User: The target is the GAIN-B domain of rat adhesion G protein-coupled receptor L3.

Target sequence: DIVRENTDNIQLEVARLSTEGNLEDLKFPENTGHGSTIQLSANTLKQNGRNGEIRVAFVLYNNLGPYLSTENASMKLGTEAMSTNHSVIVNSPVITAAINKEFSNKVYLADPVVFTVKHIKQSEENFNPNCSFWSYSKRTMTGYWSTQGCRLLTTNKTHTTCSCNHLTNFAVLMAHVEVK

Starting binder: MKKKKRSSFAAQKGFEFITEIANIKLNKKGISKKDKKKLIKGIKAFIKELEEDPDIDKIQAYLMFLLKELLKYLLS

Modelled complex:
């Protein structure tokens, strides 16, 4: 069973799949042209099955990212970013995957989750992409963007592809310098 | 400082509610009526808190909008 909900602000897909037959990698959304996507491997789906099935939820928040604070983001800065005055922006939608109602660290990932996001601002003023996730501490009641467990696979002027070893709410953060 | 903690908390609550809405829609016959009612009550209470706060920020307002939009599908 698959349930989809799409608006200008949010895209949502939930699926219940059998793990007892042949499974393919699962990609959301299936229309991948110039948009953002997230993919789970068939191996990951099979290893998280319960009673011969798995339940997956995907969410793409088209406009949420720029509203989330970049304060205390754990950016990995390249040499050029370290030597410039810059700010940090969330330069992508937020994209999310969850398996069997569980967030991130209770799910075994046989293969890393792979996501590709379309940049919001596509100019040379934005550089040093960082594959990030929203990390929230209930103890301190604070959230921040972390890169732990994520790495950059590819990037170009329009899209960035990342690999992460856990499921959560992902985005790509970038350094930003205003053109003089 | 307290406003930034409230903003982070609201963002986290928004993520949790939206994910739970997704899971309920998938589990038509597998979710108890009690659990669905509890979720709806929680979402409505959160929205009411935001509506009554004269000092909400942009992320709180945006999450309230998203949750209102999604709540109608949960109730259908």
């Amino acid at each position: 069973d698959i349930v989809r909900e799409n608006t200008d602000n949010i895209q949502l897909e939930v699926a219940r799949l059998s793990t007892e037959g042949n499974l393919e990698d699962l990609k959301f959304p299936e229309n991948t042209g110039h948009g953002s996507t997230i993919q789970l491997s068939a191996n990951t789906l099979k290893q998280n099955g319960r009673n011969g099935e798995i339940r997956v939820a995907f969410v793409l928040y088209n406009n949420l990212g720029p509203y989330l604070s970049t304060e205390n983001a754990s950016m990995k800065l390249g040499t050029e970013a370290m030597s410039t005055n810059h700010s940090v922006i969330v330069n992508s939608p937020v994209i999310t995957a969850a398996i069997n109602k569980e967030f991130s660290n209770k799910v075994y990932l046989a293969d890393p989750v792979v996501f590709t996001v379309k940049h919001i601002k596509q100019s040379e003023e934005n550089f040093n992409p960082n594959c990030s996730f929203w990390s929230y501490s209930k103890r301190t009641m604070t959230g921040y963007w972390s890169t732990q467990g994520c790495r950059l696979l590819t990037t170009n002027k329009t899209h960035t592809t990342c690999s992460c070893n856990h499921l959560t709410n992902f985005a790509v953060l970038m350094a930003h310098v205003e053109v003089k | 400082m307290k406003k930034k903690k409230r903003s982070s908390f609201a963002a986290q609550k928004g993520f949790e509610f939206i994910t739970e809405i997704a899971n309920i829609k998938l589990n038509k016959k597998g979710i108890s009526k009690k659990d669905k009612k509890k979720l709806i009550k929680g979402i409505k209470a959160f929205i009411k808190e935001l509506e009554e706060d004269p000092d909400i920020d942009k992320i709180q307002a945006y999450l309230m909008f998203l949750l209102k939009e999604l709540l109608k599908y949960l109730l259908s």

Reply: None of these binders has been made or tested, so every structure and binding effect is a prediction.

User: In the first trial, does Phe9→Leu/Gln12→Ala cost us any binding?

Reply: Yes, predicted binding drops sharply. In the binder's first helix, Phe9 rests against target Met141 and Gln12 against target Tyr136. The variant has no reliable placement, perhaps because the smaller side chains leave this patch poorly covered.

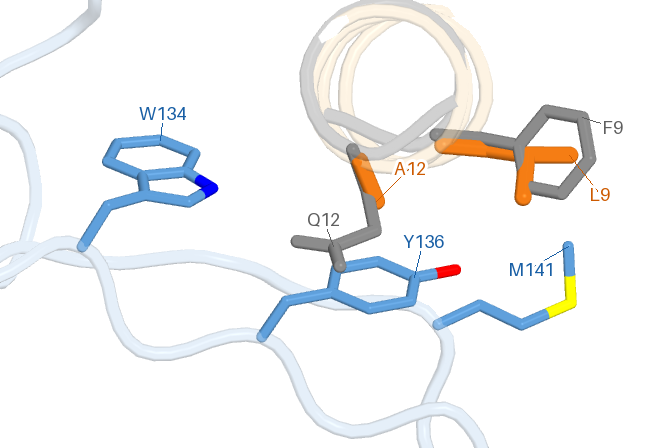
Phe9→Leu/Gln12→Ala beside target Trp134, Tyr136 and Met141, with old side chains gray, new ones orange and target residues blue. The close-ups each come from a single predicted structure, whose polar contacts are dashed; some don't hold up in repeat predictions, and the text doesn't count them.

User: Where does Ser8→Leu/Ala22→Val stand against the parent sequence?

Reply: Far behind in predicted binding. Binder Ser8 touches target Tyr136 and Thr142 and hydrogen-bonds to the Gly143 backbone, while binder Ala22 meets target Leu12. The variant cannot be placed confidently. Leucine lacks a polar side chain and valine suits helices poorly, so either could be responsible.

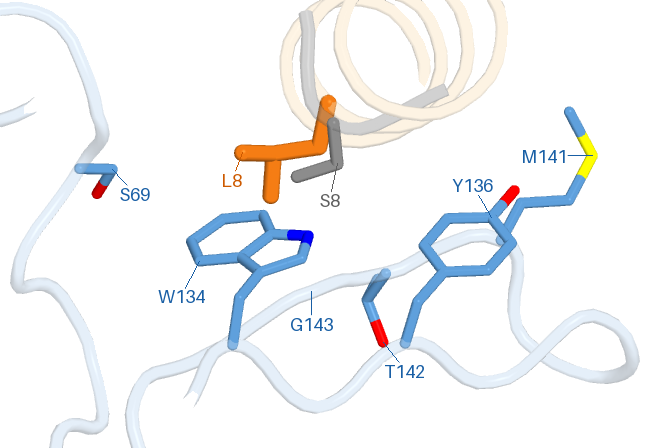
Ser8→Leu, overlaid on the parent's pose, near target Tyr136, Thr142 and Gly143.

User: Does Phe15→Val/Leu26→Ala make this a better binder?

Reply: No, it is predicted to be much worse. Binder Phe15 nestles among target Tyr61, Leu64, Val94, Trp134 and Asn169, and binder Leu26 covers target Val14, Ala15 and Arg16. Shrinking both probably sacrifices hydrophobic burial, and no dependable pose emerges.

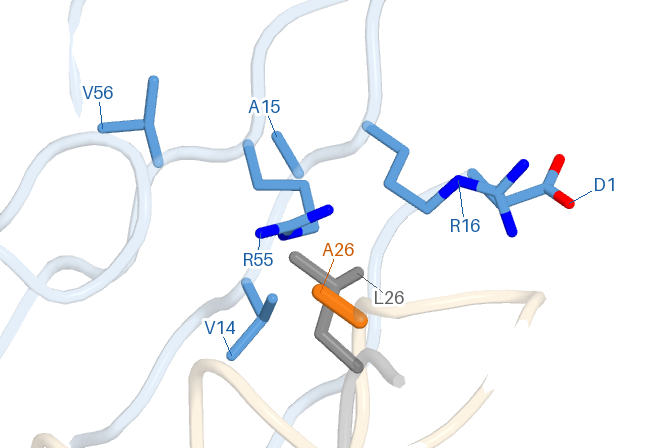
Leu26→Ala near target Val14, Ala15 and Arg16.

User: Does Lys58→Arg/Glu69→Ser cost any binding?

Reply: No, predicted binding holds, though the parent stays. In the binder's third helix, Arg58 leans on target Tyr67 as lysine did. Ser69 gives up glutamate's hydrogen bond to target Thr7, which therefore looks dispensable.

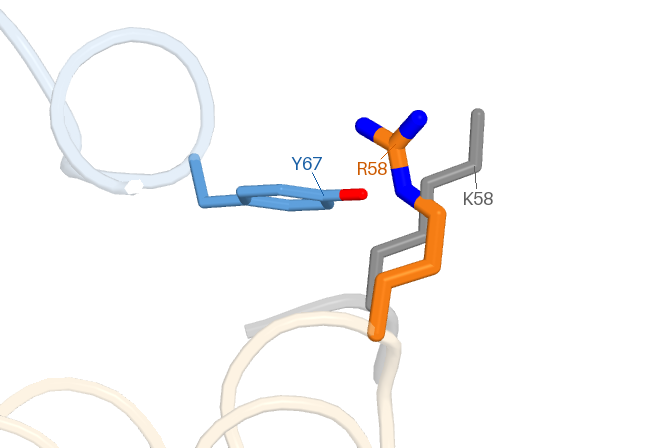
Lys58→Arg beside target Tyr67.

User: Where does Glu69→Asp/Tyr73→Trp stand?

Reply: About level in the predictions, so the parent remains. Binder Asp69 also lets go of target Thr7. Binder Trp73 retains tyrosine's hydrogen bond to target Glu5 and spreads onto Val3 and Leu12. Losses elsewhere, including binder Tyr62's hydrogen bond to target Asn9, may offset that extra packing.

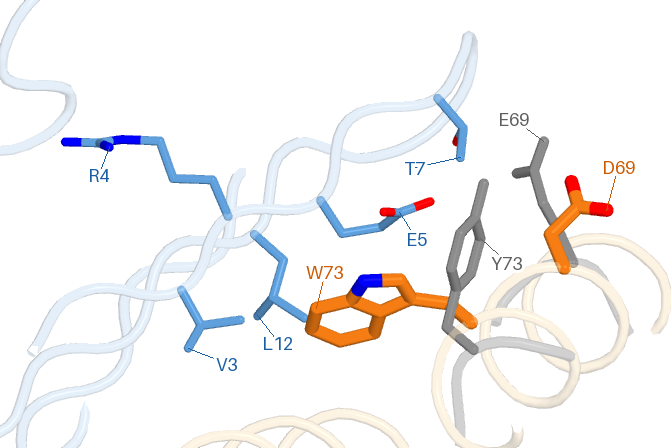
Glu69→Asp/Tyr73→Trp near target Val3, Glu5, Thr7 and Leu12.

User: Does Phe9→Tyr/Asn27→Glu improve the binder?

Reply: Yes, predicted binding improves, and this becomes the parent sequence. Binder Tyr9 keeps a ring against target Met141. In the loop after the first helix, Asn27 only grazed target Arg16 and Arg55, whereas Glu27 forms a salt bridge with Arg55. That charge pairing is the likelier contributor, though it isn't isolated.

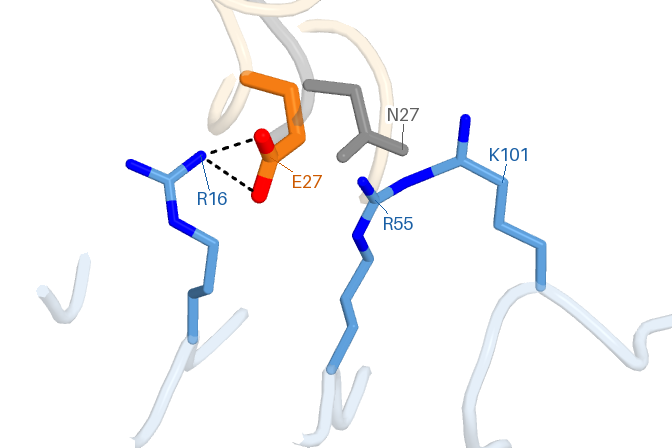
Asn27→Glu near target Arg16, Arg55 and Lys101.

User: Is any binding lost with Gln12→Met/Tyr62→Asp?

Reply: Yes, binding is predicted to weaken. Binder Gln12 contacts target Tyr136, while binder Tyr62 lies across target Asn63, Leu64 and Tyr67 and hydrogen-bonds to Asn9. The variant's placement is uncertain, but a short, charged aspartate seems a poor substitute for a ring on that partly hydrophobic surface.

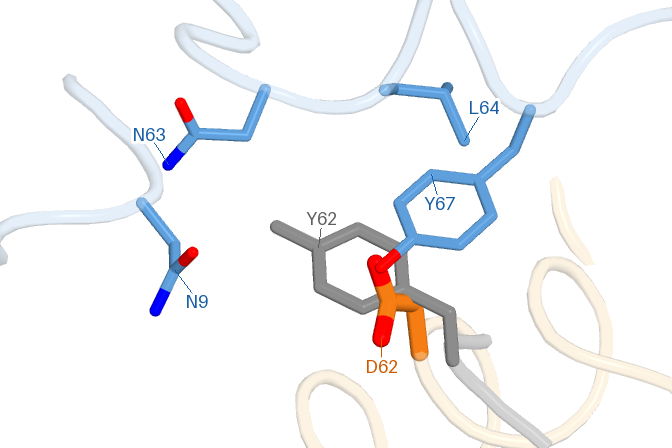
Tyr62→Asp, overlaid on the parent's pose, near target Asn9, Asn63, Leu64 and Tyr67.

User: How does Ser8→Asp/Glu27→Asp compare with the parent?

Reply: It comes out ahead in predicted binding, and both swaps carry forward. Binder Asp8 preserves serine's contacts, including the hydrogen bond to target Gly143, and adds Trp134. Binder Asp27 pairs with target Lys101 as well as Arg55. Binder Lys4 trades its salt bridge with target Glu71 for a hydrogen bond to the Gly143 backbone. Either aspartate could account for the gain.

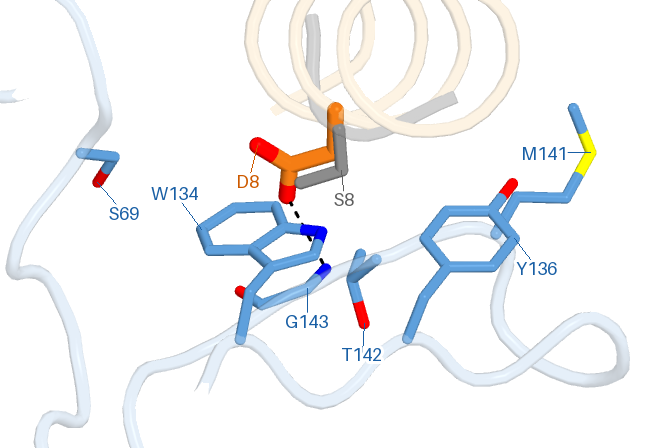
Ser8→Asp near target Trp134, Tyr136, Thr142 and Gly143.

User: Does Asp8→Asn/Leu70→Phe give a better binder?

Reply: No, a far worse one by prediction. Binder Asn8 loses target Thr142 and the Gly143 hydrogen bond, and binder Lys4 loses its bond to Gly143 too. Binder Phe70 extends leucine's contact with target Ile10 to Leu12, but binder Tyr73 stops packing against target Glu5. The broken hydrogen bonds may matter most, though the bulkier ring could share the blame.

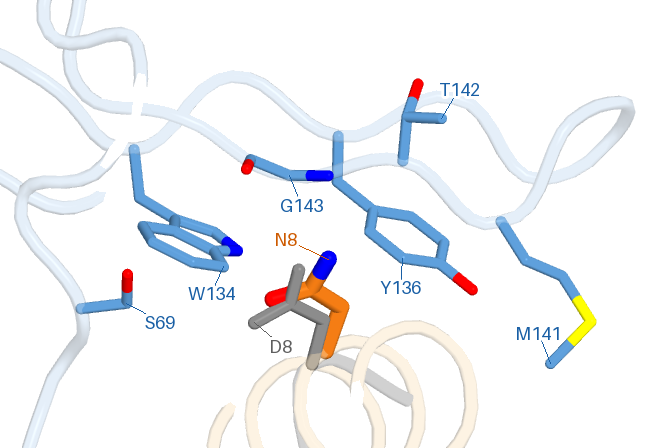
Asp8→Asn near target Trp134, Tyr136, Thr142 and Gly143.

User: Does Asp27→Glu/Tyr62→Phe cost anything?

Reply: Yes, predicted binding falls. Binder Glu27 maintains the salt bridges to target Arg55 and Lys101. Binder Phe62 packs much like tyrosine but has no hydroxyl to hydrogen-bond with target Asn9. That is a plausible cause, although the Trp73 variant lost the same bond without falling behind.

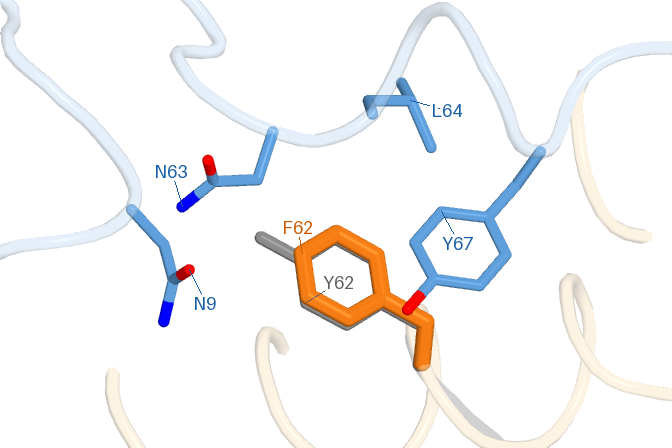
Tyr62→Phe near target Asn9, Asn63, Leu64 and Tyr67.

User: Where does Gly14→Leu/Lys58→Glu stand?

Reply: Ahead in the predictions, making it the new parent. Binder Gly14 hardly reached target Tyr61, whereas Leu14 sits against target Leu64 and should also favor the helix. Binder Glu58 still touches target Tyr67 despite the reversed charge. The added hydrophobic packing looks the likelier benefit, though other first-helix contacts shift too.

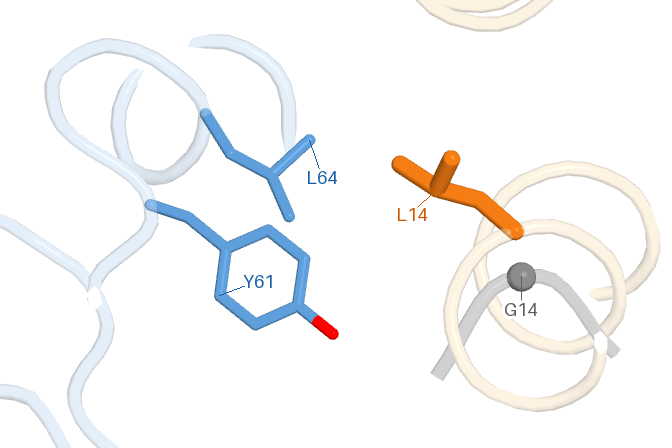
Gly14→Leu near target Tyr61 and Leu64.

User: Does Asp8→Glu/Leu63→Phe make it better?

Reply: No, it is predicted to bind less well. Binder Glu8 reproduces aspartate's contacts. Binder Phe63 presses on target Leu64, which leucine only brushed, but binder Leu14 loses that same residue and binder Phe15 loses target Val94. The new ring may be crowding useful packing.

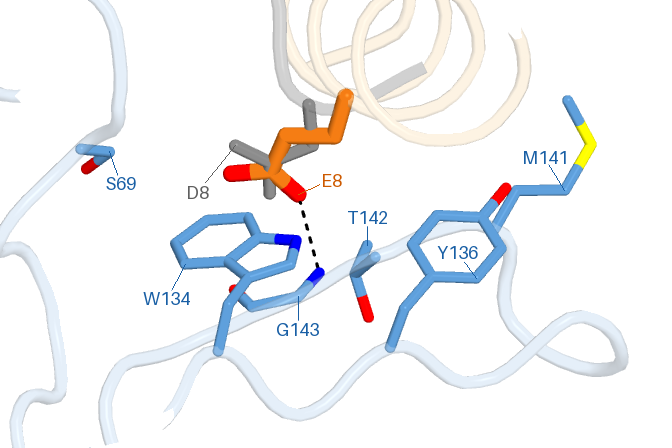
Asp8→Glu near target Trp134, Thr142 and Gly143.

User: Do we lose binding with Lys4→Tyr/Gln12→Met?

Reply: No, predicted binding is about the same, and the parent is kept. Binder Tyr4 stays against target Glu71 and adds Ser69, but forfeits lysine's hydrogen bond to Gly143. Binder Met12 touches target Tyr136 as glutamine did. Its apparent tolerance suggests Tyr62→Asp drove the earlier decline.

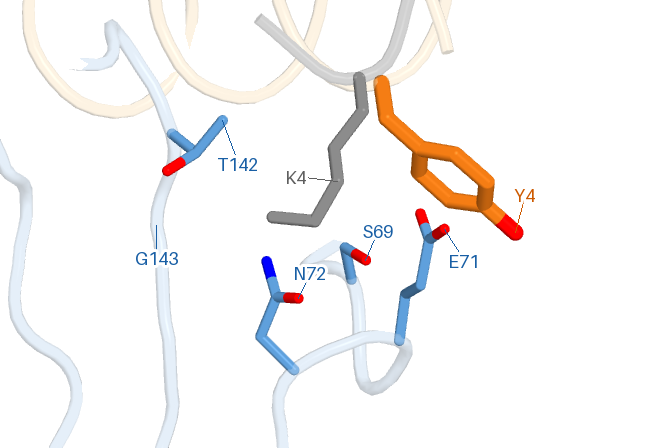
Lys4→Tyr near target Ser69, Glu71 and Gly143.

User: Where does Phe15→Trp/Ala22→Met fall?

Reply: Far behind the parent in predicted binding. Binder Trp15 exchanges target Val94 for Leu68. Binder Met22 keeps target Leu12 and leaves Phe103 for Val14, Ala57 and Val59. Meanwhile binder Leu14, Ile18 and Asp27 lose target Leu64, Ile10 and Lys101, respectively. The extra bulk may prevent the helix from seating well.

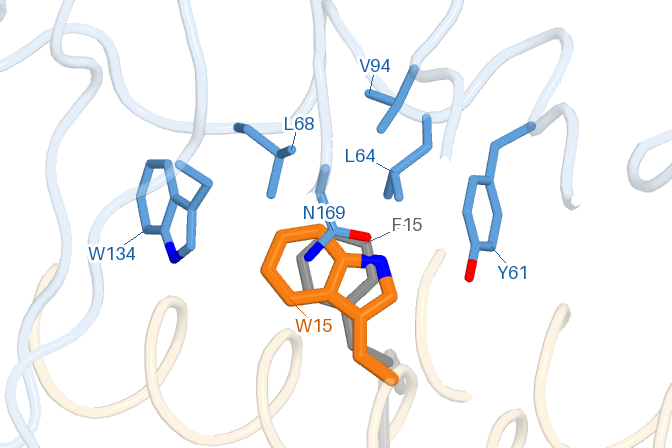
Phe15→Trp among target Tyr61, Leu64, Leu68, Val94 and Trp134.

User: Does Ala11→Thr/Asn23→Phe make a better binder?

Reply: Yes, predicted binding improves, and both swaps are kept. Binder Ala11 scarcely met target Leu68, while Thr11 packs against it and Trp134. Binder Asn23 touched only target Lys101, but Phe23 also reaches Val14, Arg55, Val56, Ala57, Ala98 and Ile99. Filling that largely hydrophobic patch probably helps, as may binder Gln12's new hydrogen bond to target Trp134.

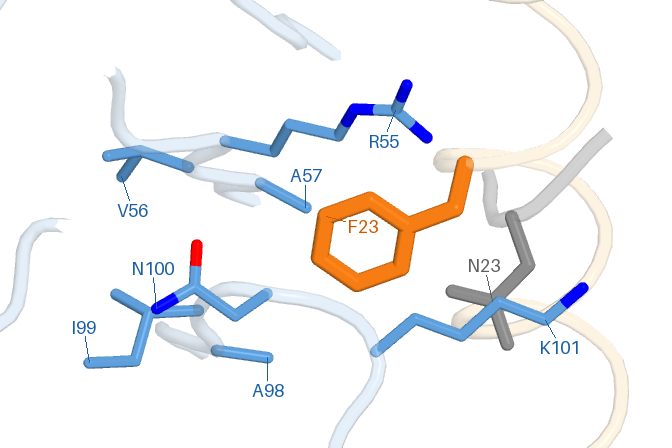
Asn23→Phe among target Arg55, Val56, Ala57, Ala98, Ile99 and Lys101.

User: Which design is best overall?

Reply: That last one, predicted to bind far better than the start, with a confidently modelled interface. It carries Ser8→Asp/Phe9→Tyr/Ala11→Thr/Gly14→Leu/Asn23→Phe/Asn27→Asp/Lys58→Glu.

Final binder: MKKKKRSDYATQKLFEFITEIAFIKLDKKGISKKDKKKLIKGIKAFIKELEEDPDIDEIQAYLMFLLKELLKYLLS

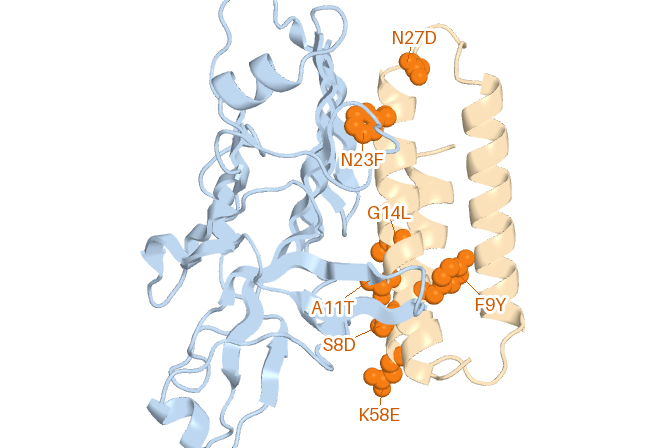
The final complex, with the target pale blue, the binder pale orange and side chains changed from the start as orange spheres.

User: What does this target want from a binder?

Reply: Every swap came paired, so individual preferences are inferred. The predictions favor a hydrophobic face on the binder's first helix: Leu14 and Phe15 against target Tyr61 and Leu64, a small Ala22 over target Leu12, and Phe23 and Leu26 around target Val14 and Arg55.

Toward that helix's start, they favor binder Asp8 hydrogen-bonded to target Gly143, an aromatic residue at 9 against target Met141, and Thr11 by target Trp134. Beyond its end, binder position 27 suits an acid facing target Arg55. On the third helix, binder Tyr62 offers both a ring and a hydroxyl, while positions 58 and 69 look permissive.

The changes to avoid in the binder are resizing Phe15, enlarging Ala22, trimming Leu26, replacing Tyr62, adding rings at 63 or 70, and putting leucine or asparagine at 8. Added contacts tend to accompany predicted gains when they fill open surface and leave the main anchors seated.